# Redesigning a minibinder against a Vibrio competence protein

The target is a competence protein from Vibrio, and the sequence used here may be only one domain of it. Competence is the ability of bacteria to take up DNA from their surroundings.

Target sequence: MSEIHITRAVYQDTKETVSIDAVESGLQDNVVCACCGGKLIANKSQKKAWHFSHYFDEACVLAYETQLHLTAKEYFARVGKIPMPLEAGWVSPDVCAELKISAVQTEVYMDGRRSDLVIEVGSEQYWIEIANKHKCDASKVWDCRTHDKNVIEIDVSDCGHLDQFNSLQHCLVRIQ

The binder is a 64-residue minibinder, and each mutation below was made on the best design available at that point, called the working design.

Starting design: MVEVELPVEDPLIALRFNRYVRAQPDIEVNSSRPKDGRLFLTVASKDGRLTAEDLERRFREFAQ

Structure prediction before any mutation:
């Protein structure tokens, strides 16, 4: 069981993202896990960073990756631009073309699948995959990635304490 | 190797020209790096006929 501090959930009926900061402490009624759709408890004590935990004691294997997608949506919506590699292989963002984002969206399934993160640049769509080798639980489900889609991969393994996607510093980027 | 420095201030145009060049049968792209309103390309000519002037001309035609 991972010790990931989840700070983002979704409203069950709209799938809109909700922050731990925006809910009351305790059992949530309409705020559920974005990955599995399970009931959540908001933990807002003074001893630990505020976070959601699952009410039922079942593993939610892809909660971390879903958390990364939700916070990456917030990041990309805020900064409005994305590093586009013009070369093959993993490169630093500072040698990429910095393209203006026209839209950023997440698709949340609430059935145990990792969410999708999609950005639009010009008239094209790109699926964003975020990899962190130090959070190994996600590696077993990685084989379902897109066959017909433009994919930008962001490796955050060297970005330090990453419970949330909040920066491209120390990241590597690859286009498939 | 052929090296050029193309005046491309719009990063989207740099992306599009990069894709155009990579699609050309006579060109192998070694590196493609945008910086400070320019696109730095290093390519290999597959048939040995491509010059920097030819690549710059192709860019001007592409950007019309």
């Amino acid at each position: 069981m991972s010790e990931i501090h989840i700070t983002r959930a979704v409203y069950q009926d709209t799938k809109e993202t909700v922050s731990i900061d925006a809910v009351e402490s305790g059992l949530q009624d309409n705020v559920v896990c974005a990955c599995c759709g399970g009931k959540l408890i908001a933990n807002k004590s003074q001893k630990k960073a505020w976070h959601f935990s699952h009410y039922f004691d079942e593993a939610c294997v892809l909660a971390y990756e879903t958390q990364l997608h939700l916070t990456a949506k917030e990041y990309f919506a805020r900064v409005g631009k994305i590093p586009m590699p013009l070369e093959a292989g993993w490169v630093s963002p500072d040698v990429c073309a910095e393209l203006k984002i026209s839209a950023v969206q997440t698709e949340v399934y609430m059935d145990g699948r990792r969410s999708d993160l999609v950005i639009e640049v010009g008239s094209e769509q790109y699926w964003i995959e975020i990899a962190n080798k130090h959070k190994c639980d996600a590696s077993k489900v990685w084989d379902c990635r897109t066959h017909d889609k433009n994919v930008i991969e962001i490796d955050v393994s060297d970005c330090g304490h990453l419970d949330q996607f909040n920066s491209l510093q120390h990241c590597l980027v690859r286009i498939q | 190797m052929v090296e050029v420095e193309l005046p491309v201030e719009d990063p989207l145009i740099a992306l599009r020209f990069n894709r155009y060049v990579r699609a050309q049968p006579d060109i192998e792209v070694n590196s493609s790096r945008p910086k400070d309103g320019r696109l730095f390309l290093t390519v290999a000519s597959k048939d040995g006929r491509l010059t920097a002037e030819d690549l710059e001309r192709r860019f001007r035609e592409f950007a019309q």

The site on the target combines strand residues (Met84, Ala97, Glu98, Leu99, Glu124 and Tyr126) with loop residues (Leu86, Glu87, Asp94, Val95 and Cys96). It is a mixed surface: Met84, Leu86, Val95, Ala97 and Leu99 offer nonpolar contact, while Glu87, Asp94, Glu98 and Glu124 bring negative charge.

The starting binder met this surface with its first helix and its second strand. On the helix, Pro11 packed against the target's Glu98 and Leu15 against Met84 and Leu86. Asn18 and Arg22 both used their side chains to hydrogen-bond to the backbone of Leu86, and Arg19 paired with Glu124 and Tyr126. On the strand, Ser32, Arg33 and Pro34 ran along Leu86, Glu87 and the residues from Val95 to Ala97.

Every structure and every effect on binding described here was computed, and none was measured in the laboratory.

## Leu39→Val

The first mutation shortened a nonpolar side chain on the binder's third strand, at Leu39. It is predicted to weaken binding greatly, so the starting design remained the working design.

Leu39 sat at the margin of the interface, with only slight contact to the target's Leu86. With valine there, the model no longer settled on a reliable placement of the binder. Both residues are nonpolar and differ modestly in size, and so small a contact does not explain so large a predicted loss.

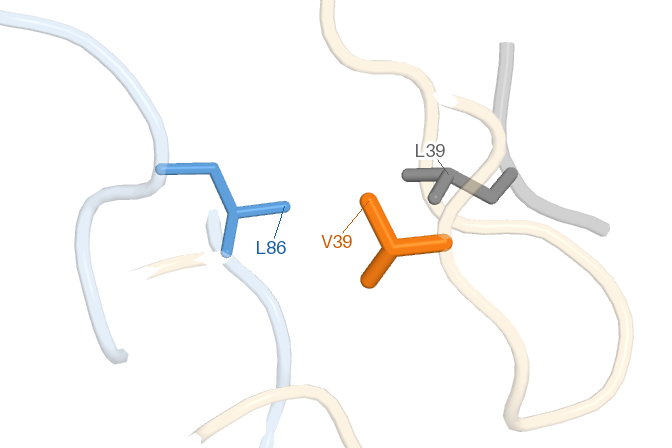
Leu39→Val on the binder, with the old side chain in gray, the new one in orange and the target's Leu86 in blue. Each close-up shows one of several predicted models, with close polar atoms joined by dashes; only those that persist from model to model count as bonds in the text.

## Arg22→Asn

This mutation replaced a long, charged side chain on the first helix with a short, neutral one. Predicted binding is much weaker, and the working design was kept.

The side chain of Arg22 had hydrogen-bonded to the backbone of the target's Leu86. Once asparagine took its place, no dependable arrangement of the two proteins emerged. Asparagine can still form hydrogen bonds, but it is considerably shorter than arginine, so the likeliest reason is that it could not reach the same partner.

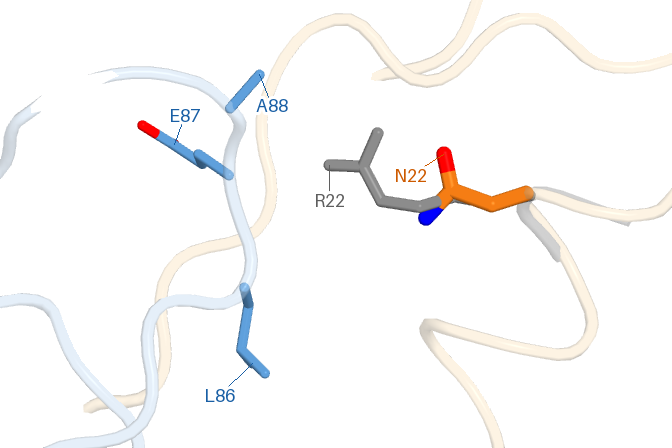
Arg22→Asn on the binder, with the variant laid onto the earlier design's pose and the target's Leu86, Glu87 and Ala88 drawn.

## Pro34→Arg

Pro34, on the binder's second strand, was exchanged for arginine. The change is predicted to weaken binding by a wide margin, and it was not carried forward.

Proline had packed against three target residues: Leu86, Cys96 and Ala97. The arginine version gave no trustworthy docked structure, so its new contacts cannot be read. The residues that proline touched carry no charge on their side chains, and a positively charged group probably gained little there to repay the loss of nonpolar packing.

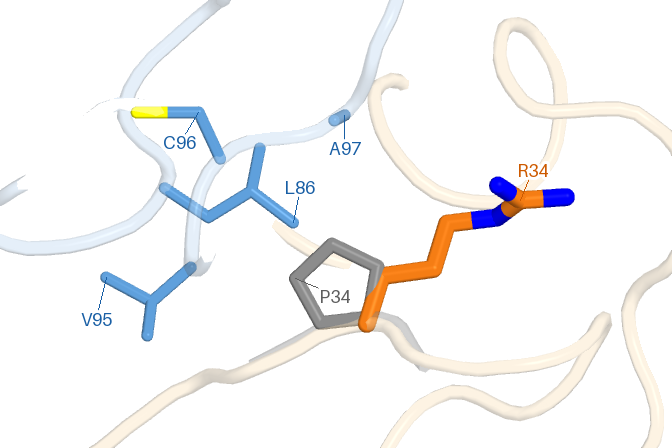
Pro34→Arg on the binder, with the variant laid onto the earlier design's pose and the target's Leu86, Val95, Cys96 and Ala97 drawn.

## Arg19→Gln

Here a charged residue of the first helix became a neutral one that is still polar. Binding is predicted to be weaker, a plain loss rather than a drastic one, and the working design stayed as it was.

Arg19 had formed a salt bridge with the target's Glu124 and a hydrogen bond to Tyr126. Glutamine held no lasting contact with either. It has no positive charge to set against Glu124, which is probably the main reason for the predicted loss.

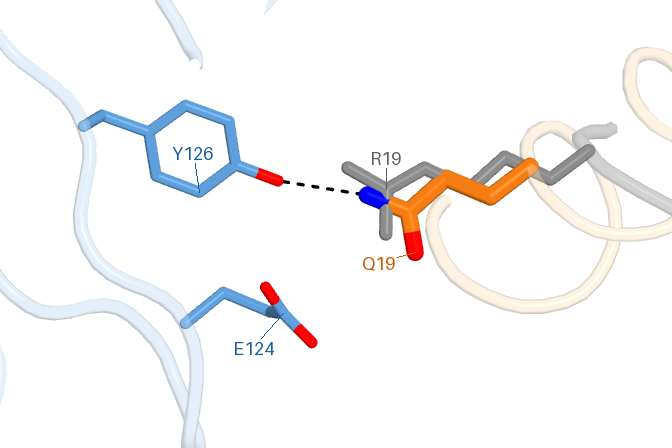
Arg19→Gln on the binder, with the target's Glu124 and Tyr126 drawn.

## Ser31→Thr

At Ser31, on the second strand, threonine added one methyl group while keeping the hydroxyl. Predicted binding is far weaker with this mutation, so the design was set aside.

Ser31 had made only light contact with the target's Glu87. The threonine design lost any well-defined position on the target. The added bulk may have been unwelcome, but the slight original contact leaves the size of the effect largely unexplained.

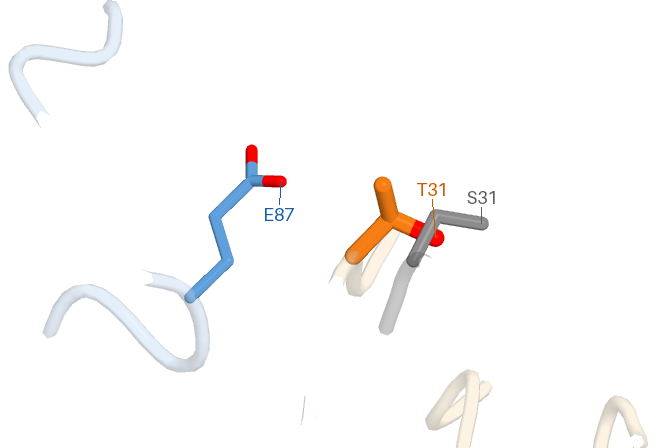
Ser31→Thr on the binder, with the target's Glu87 drawn.

## Ser32→Phe

The next residue along the strand, Ser32, was changed from a small polar side chain to a large aromatic one. This too is predicted to weaken binding severely, and the working design did not change.

Ser32 had packed against the target's Leu86, while its backbone hydrogen-bonded to Glu87. With phenylalanine the predicted complex became too uncertain to interpret. Although an aromatic ring is compatible with a nonpolar neighbor such as Leu86, this one was probably too large for a place that serine had filled.

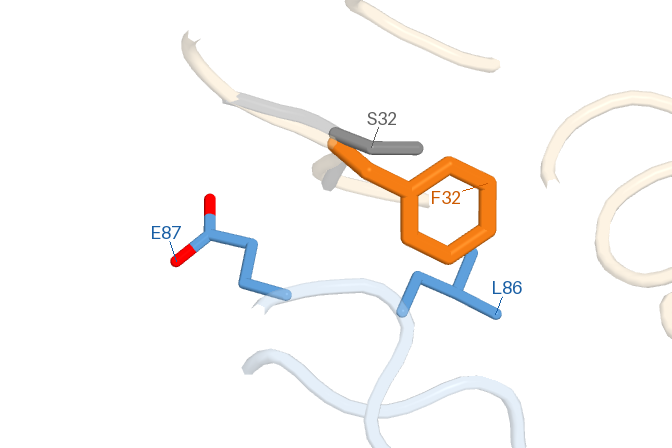
Ser32→Phe on the binder, with the variant laid onto the earlier design's pose and the target's Leu86 and Glu87 drawn.

## Arg33→Lys

This mutation kept the positive charge at position 33 of the second strand but changed the group that carries it. Predicted binding is much weaker all the same, and arginine was retained.

Arg33 had packed along the target's Glu87 and Val95 and formed a salt bridge with Glu87. The lysine design did not yield a pose that could be relied on. Since lysine is also positively charged, charge alone does not appear to be enough here. Arginine's larger, flatter head group, able to form more hydrogen bonds, may matter as well.

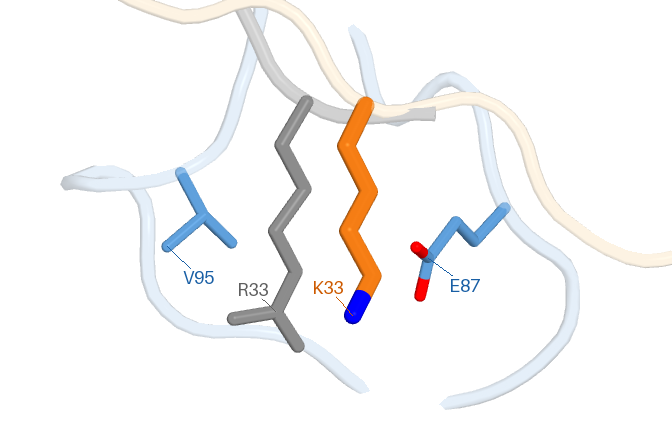
Arg33→Lys on the binder, with the target's Glu87 and Val95 drawn.

## Pro34→Tyr

Position 34 was tried again, this time with a large aromatic residue in place of proline. The mutation is predicted to strengthen binding greatly, and this design became the new working design.

Tyr34 kept the packing against the target's Cys96 and Ala97, though not the earlier contact with Leu86. It also gained a hydrogen bond between its own backbone and that of Val95. Proline has no backbone NH to offer, so replacing it may have made the strand better suited to such pairing, while the broad ring suits the uncharged surface beside it.

Contacts changed on the helix too. Pro11 now packed on Ala97 and Leu99, and Leu12 met Leu99, which suggests a slightly different fit of the binder as a whole.

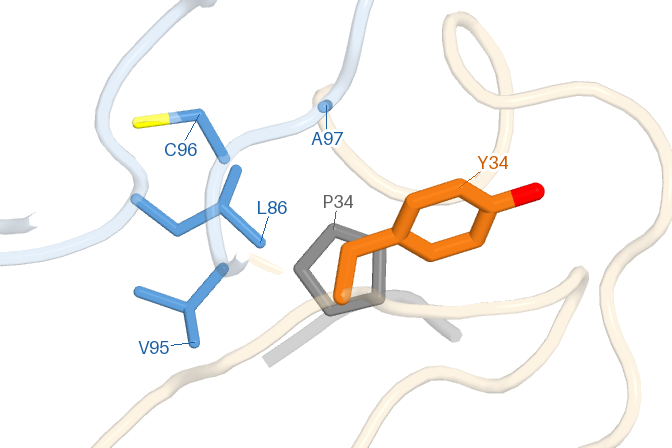
Pro34→Tyr on the binder, with the target's Leu86, Val95, Cys96 and Ala97 drawn.

## Pro11→Tyr

With Tyr34 in place, the same kind of exchange was made on the first helix, at Pro11. Here it is predicted to weaken binding greatly, and the working design kept its proline.

Pro11 was packed against the target's Ala97, Glu98 and Leu99. Tyrosine in its place left the model without a consistent answer for how the proteins meet. The probable difficulty is size: a bulky ring had to fit where a compact side chain already lay close to three target residues.

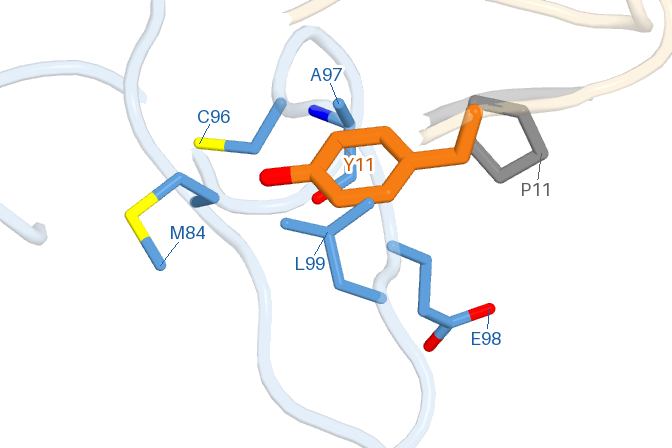
Pro11→Tyr on the binder, with the variant laid onto the earlier design's pose and the target's Met84, Cys96, Ala97, Glu98 and Leu99 drawn.

## Lys35→Leu

Lys35 follows Tyr34 on the second strand, and this mutation made it nonpolar. Predicted binding is far weaker, so the change was dropped.

The lysine had only grazed the target's Asp94. After the switch to leucine, the binder's placement could no longer be predicted with confidence. A greasy side chain beside an acidic residue is a poor chemical match, which may have contributed, but such a light contact does not account for the full effect.

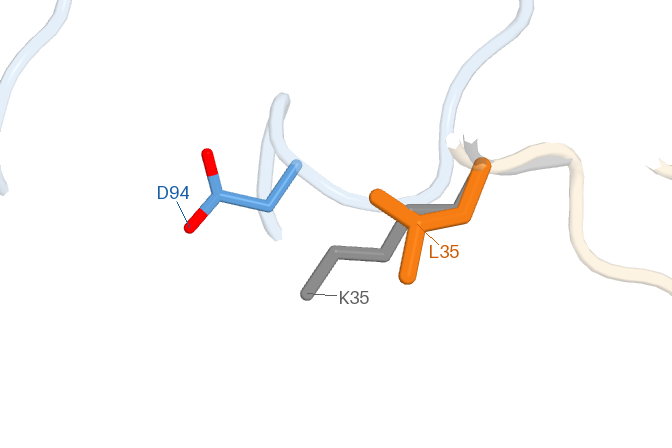
Lys35→Leu on the binder, with the variant laid onto the earlier design's pose and the target's Asp94 drawn.

## Arg33→Val

Arg33 was next replaced by a branched nonpolar residue. This is predicted to weaken binding greatly, and the working design carried on with arginine.

In this comparison, both arginine and valine packed against the target's Val95, so that contact survived. What disappeared was the packing of the neighboring Tyr34 on Cys96. Valine also has no charge to offer the nearby Glu87, and that missing attraction is a reasonable explanation for part of the predicted loss.

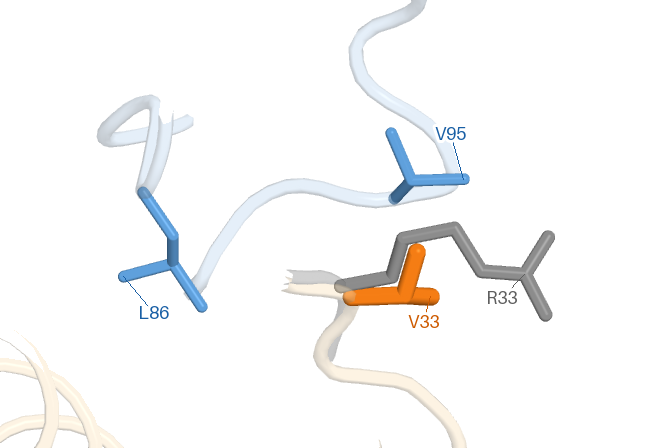
Arg33→Val on the binder, with the target's Leu86 and Val95 drawn.

## Arg33→Leu

A longer nonpolar side chain was then tried at the same position. Leucine is likewise predicted to make binding much weaker, and it was not adopted.

Where Arg33 had packed against the target's Val95, Leu33 made only faint contact with Val95 and Leu86. Extra length did not bring firm nonpolar packing. As with valine, the side chain is uncharged and cannot pair with Glu87, which fits the predicted loss.

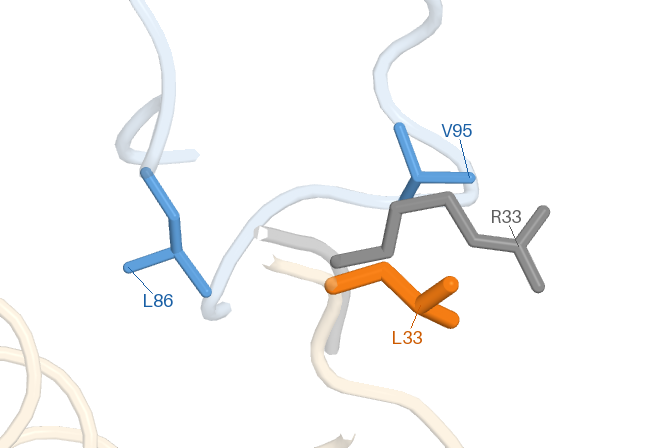
Arg33→Leu on the binder, with the target's Leu86 and Val95 drawn.

## Ser32→Ala

This mutation removed the hydroxyl group from Ser32 and left a small nonpolar side chain. Predicted binding is stronger, a clear gain though a smaller one than tyrosine brought at position 34. The alanine was carried forward into the working design.

The listed contacts did not change: residue 32 still packed on the target's Leu86, and its backbone still hydrogen-bonded to Glu87. The serine hydroxyl had no recorded partner on the target, so a plausible reason for the gain is that a nonpolar methyl group is more at ease beside Leu86.

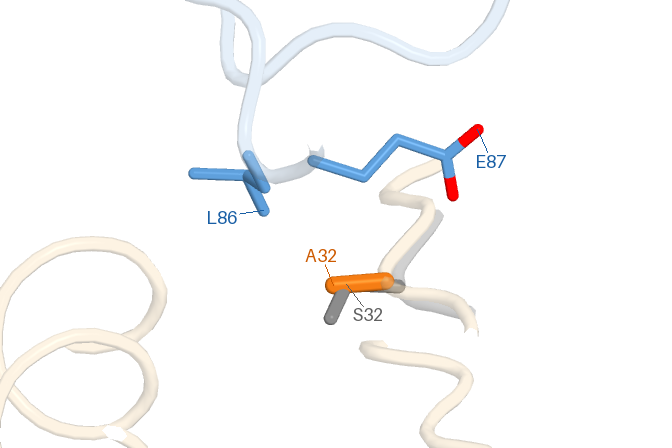
Ser32→Ala on the binder, with the target's Leu86 and Glu87 drawn.

## Ala32→Leu

The new alanine was then enlarged to leucine, which stays nonpolar. The result is predicted to bind far more weakly, and Ala32 was kept.

Ala32 had combined packing on the target's Leu86 with a backbone hydrogen bond to Glu87. No convincing complex was predicted once leucine was there. Polarity cannot be the objection, since alanine is nonpolar too. Size is the more likely one, in line with the result for phenylalanine at this position.

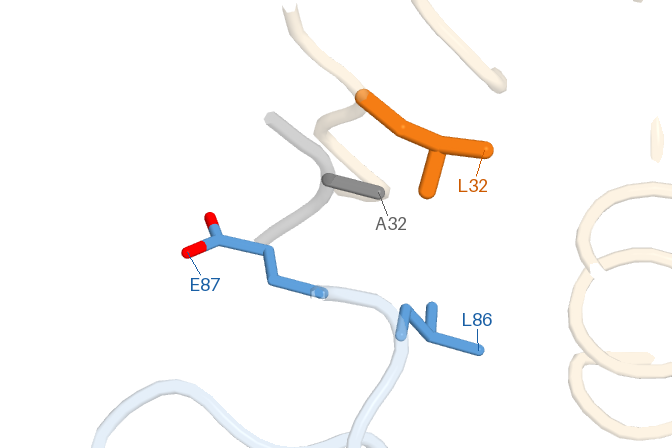
Ala32→Leu on the binder, with the target's Leu86 and Glu87 drawn.

## Pro11→Arg

Pro11 was revisited with a long, positively charged side chain. Predicted binding is much weaker, and proline remained in the working design.

The proline packed on the target's Ala97, Glu98 and Leu99. Glu98 might seem to invite a positive charge, yet the arginine design produced no settled pose. Like tyrosine, arginine is much larger than proline, and its bulk probably outweighed any attraction to the glutamate.

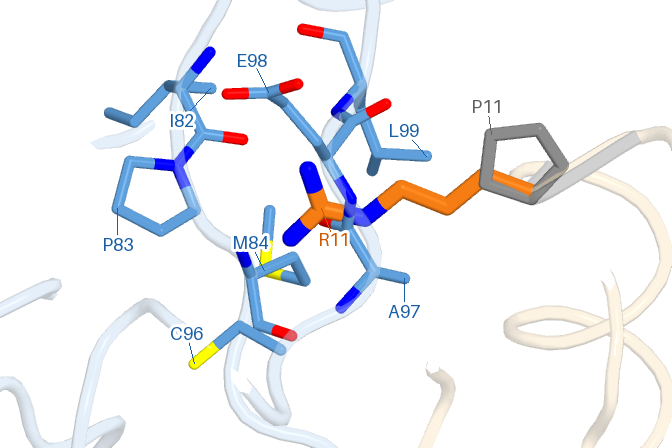
Pro11→Arg on the binder, with the variant laid onto the earlier design's pose and the target's Ile82, Pro83, Met84, Cys96, Ala97, Glu98 and Leu99 drawn.

## Pro11→Ala

The same position was also trimmed to alanine. Predicted binding is essentially unchanged, and without a gain the working design kept Pro11.

Alanine still packed on the target's Ala97 but gave up the contacts with Glu98 and Leu99. Those two contacts therefore seem to add little to the predicted binding. A small side chain appears to be acceptable here, even when it touches less of the target.

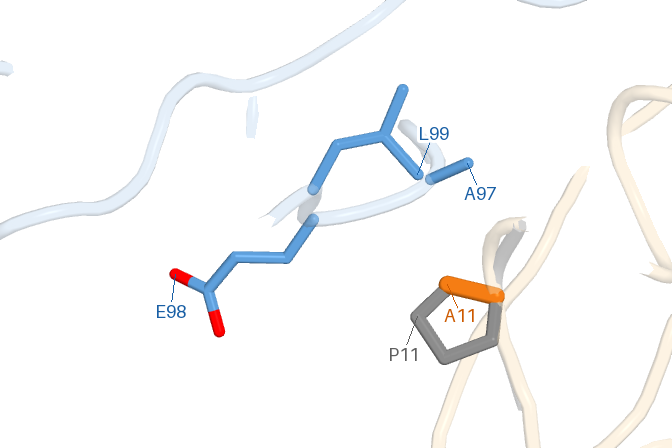
Pro11→Ala on the binder, with the target's Ala97, Glu98 and Leu99 drawn.

## Leu12→Met

Next to Pro11 on the helix, Leu12 was replaced by methionine, another nonpolar residue. The prediction shows no meaningful change in binding, and the leucine stayed.

Leu12 had only a marginal contact with the target's Leu99, and Met12 packed against it more fully. That fuller contact brought no predicted benefit. The two side chains are alike in polarity and similar in size, so a neutral result is unsurprising.

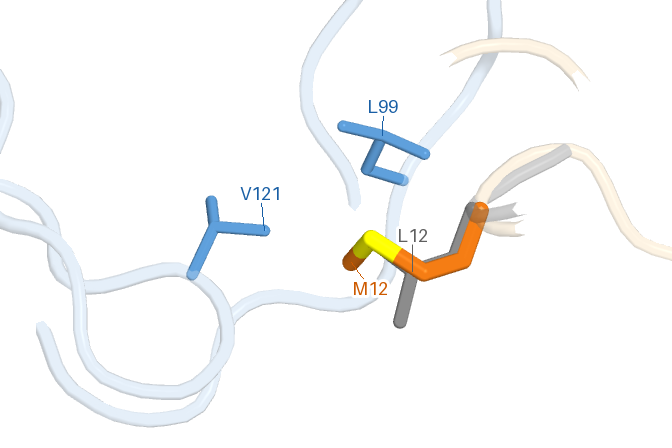
Leu12→Met on the binder, with the target's Leu99 and Val121 drawn.

## Lys35→Gln

Lys35 was exchanged for glutamine, which is neutral but polar. Binding is predicted to be about as strong as before, and the working design was left alone.

Gln35 touched the target's Asp94 and Val95 only lightly, much as lysine had touched Asp94. Nearby, Ser31 lost a hydrogen bond to Glu87, with no evident predicted penalty. Lysine's positive charge therefore seems dispensable here, and a polar side chain may be what suits this edge.

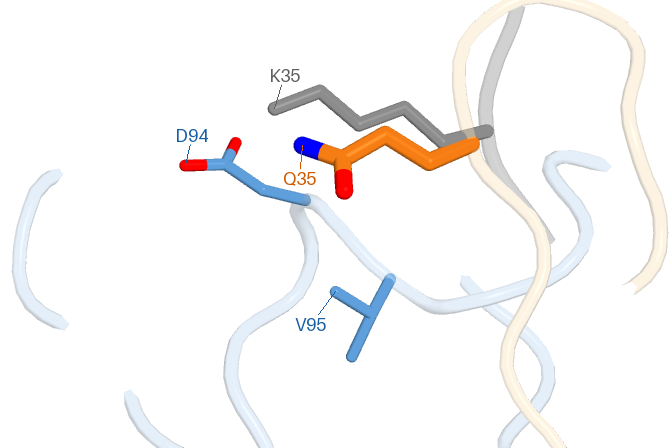
Lys35→Gln on the binder, with the target's Asp94 and Val95 drawn.

## The resulting design

The best design overall carries two mutations relative to the start, Pro34→Tyr and Ser32→Ala. It is predicted to bind far more strongly than the starting design, and its modelled interface is confident.

Final design: MVEVELPVEDPLIALRFNRYVRAQPDIEVNSARYKDGRLFLTVASKDGRLTAEDLERRFREFAQ

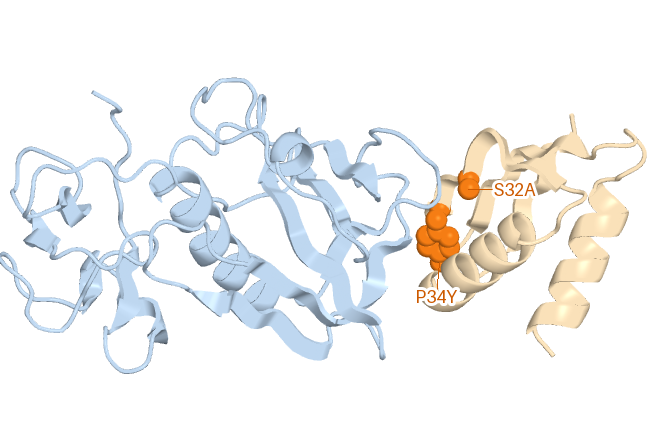
The whole final complex, with the target in pale blue, the binder in pale orange and the side chains that differ from the start shown as orange spheres.

## What this target wants from a binder

The predictions favor a binder that reads this site with one helix and one strand, each matched to a different part of the surface.

On the strand, position 34 is the place for a large aromatic side chain. Tyrosine there lies against the target's Cys96 and Ala97 and pairs through its backbone with Val95, whereas arginine was predicted to do badly. Position 32, facing Leu86 and Glu87, calls for something small: alanine was favored over serine, and both leucine and phenylalanine were strongly disfavored. Position 33 should stay arginine, close to Glu87 and Val95. Lysine, valine and leucine all fell far short in prediction, so neither positive charge nor nonpolar character alone was sufficient.

On the helix, Arg19 answers Glu124 and Tyr126, and Arg22 reaches the backbone of Leu86. The single shorter or neutral replacement tried at each was predicted to weaken binding. Position 11 should be compact: proline and alanine were equivalent, while tyrosine and arginine were not tolerated. Leu15 and Asn18 also contact the target in the final model, but neither was varied, so their importance remains untested.

At the edges, position 35 accepted lysine or glutamine but not leucine, which favors a polar side chain there. Position 12 accepted either leucine or methionine. Ser31 and Leu39 are best left alone, since even modest changes were predicted to be very harmful, for reasons the contacts do not make clear.

The main things to avoid are bulk at positions 11 and 32, loss of arginine at 19, 22 or 33, and a nonpolar residue at 35. A fuller contact is also no guarantee of a better prediction, as methionine at position 12 showed.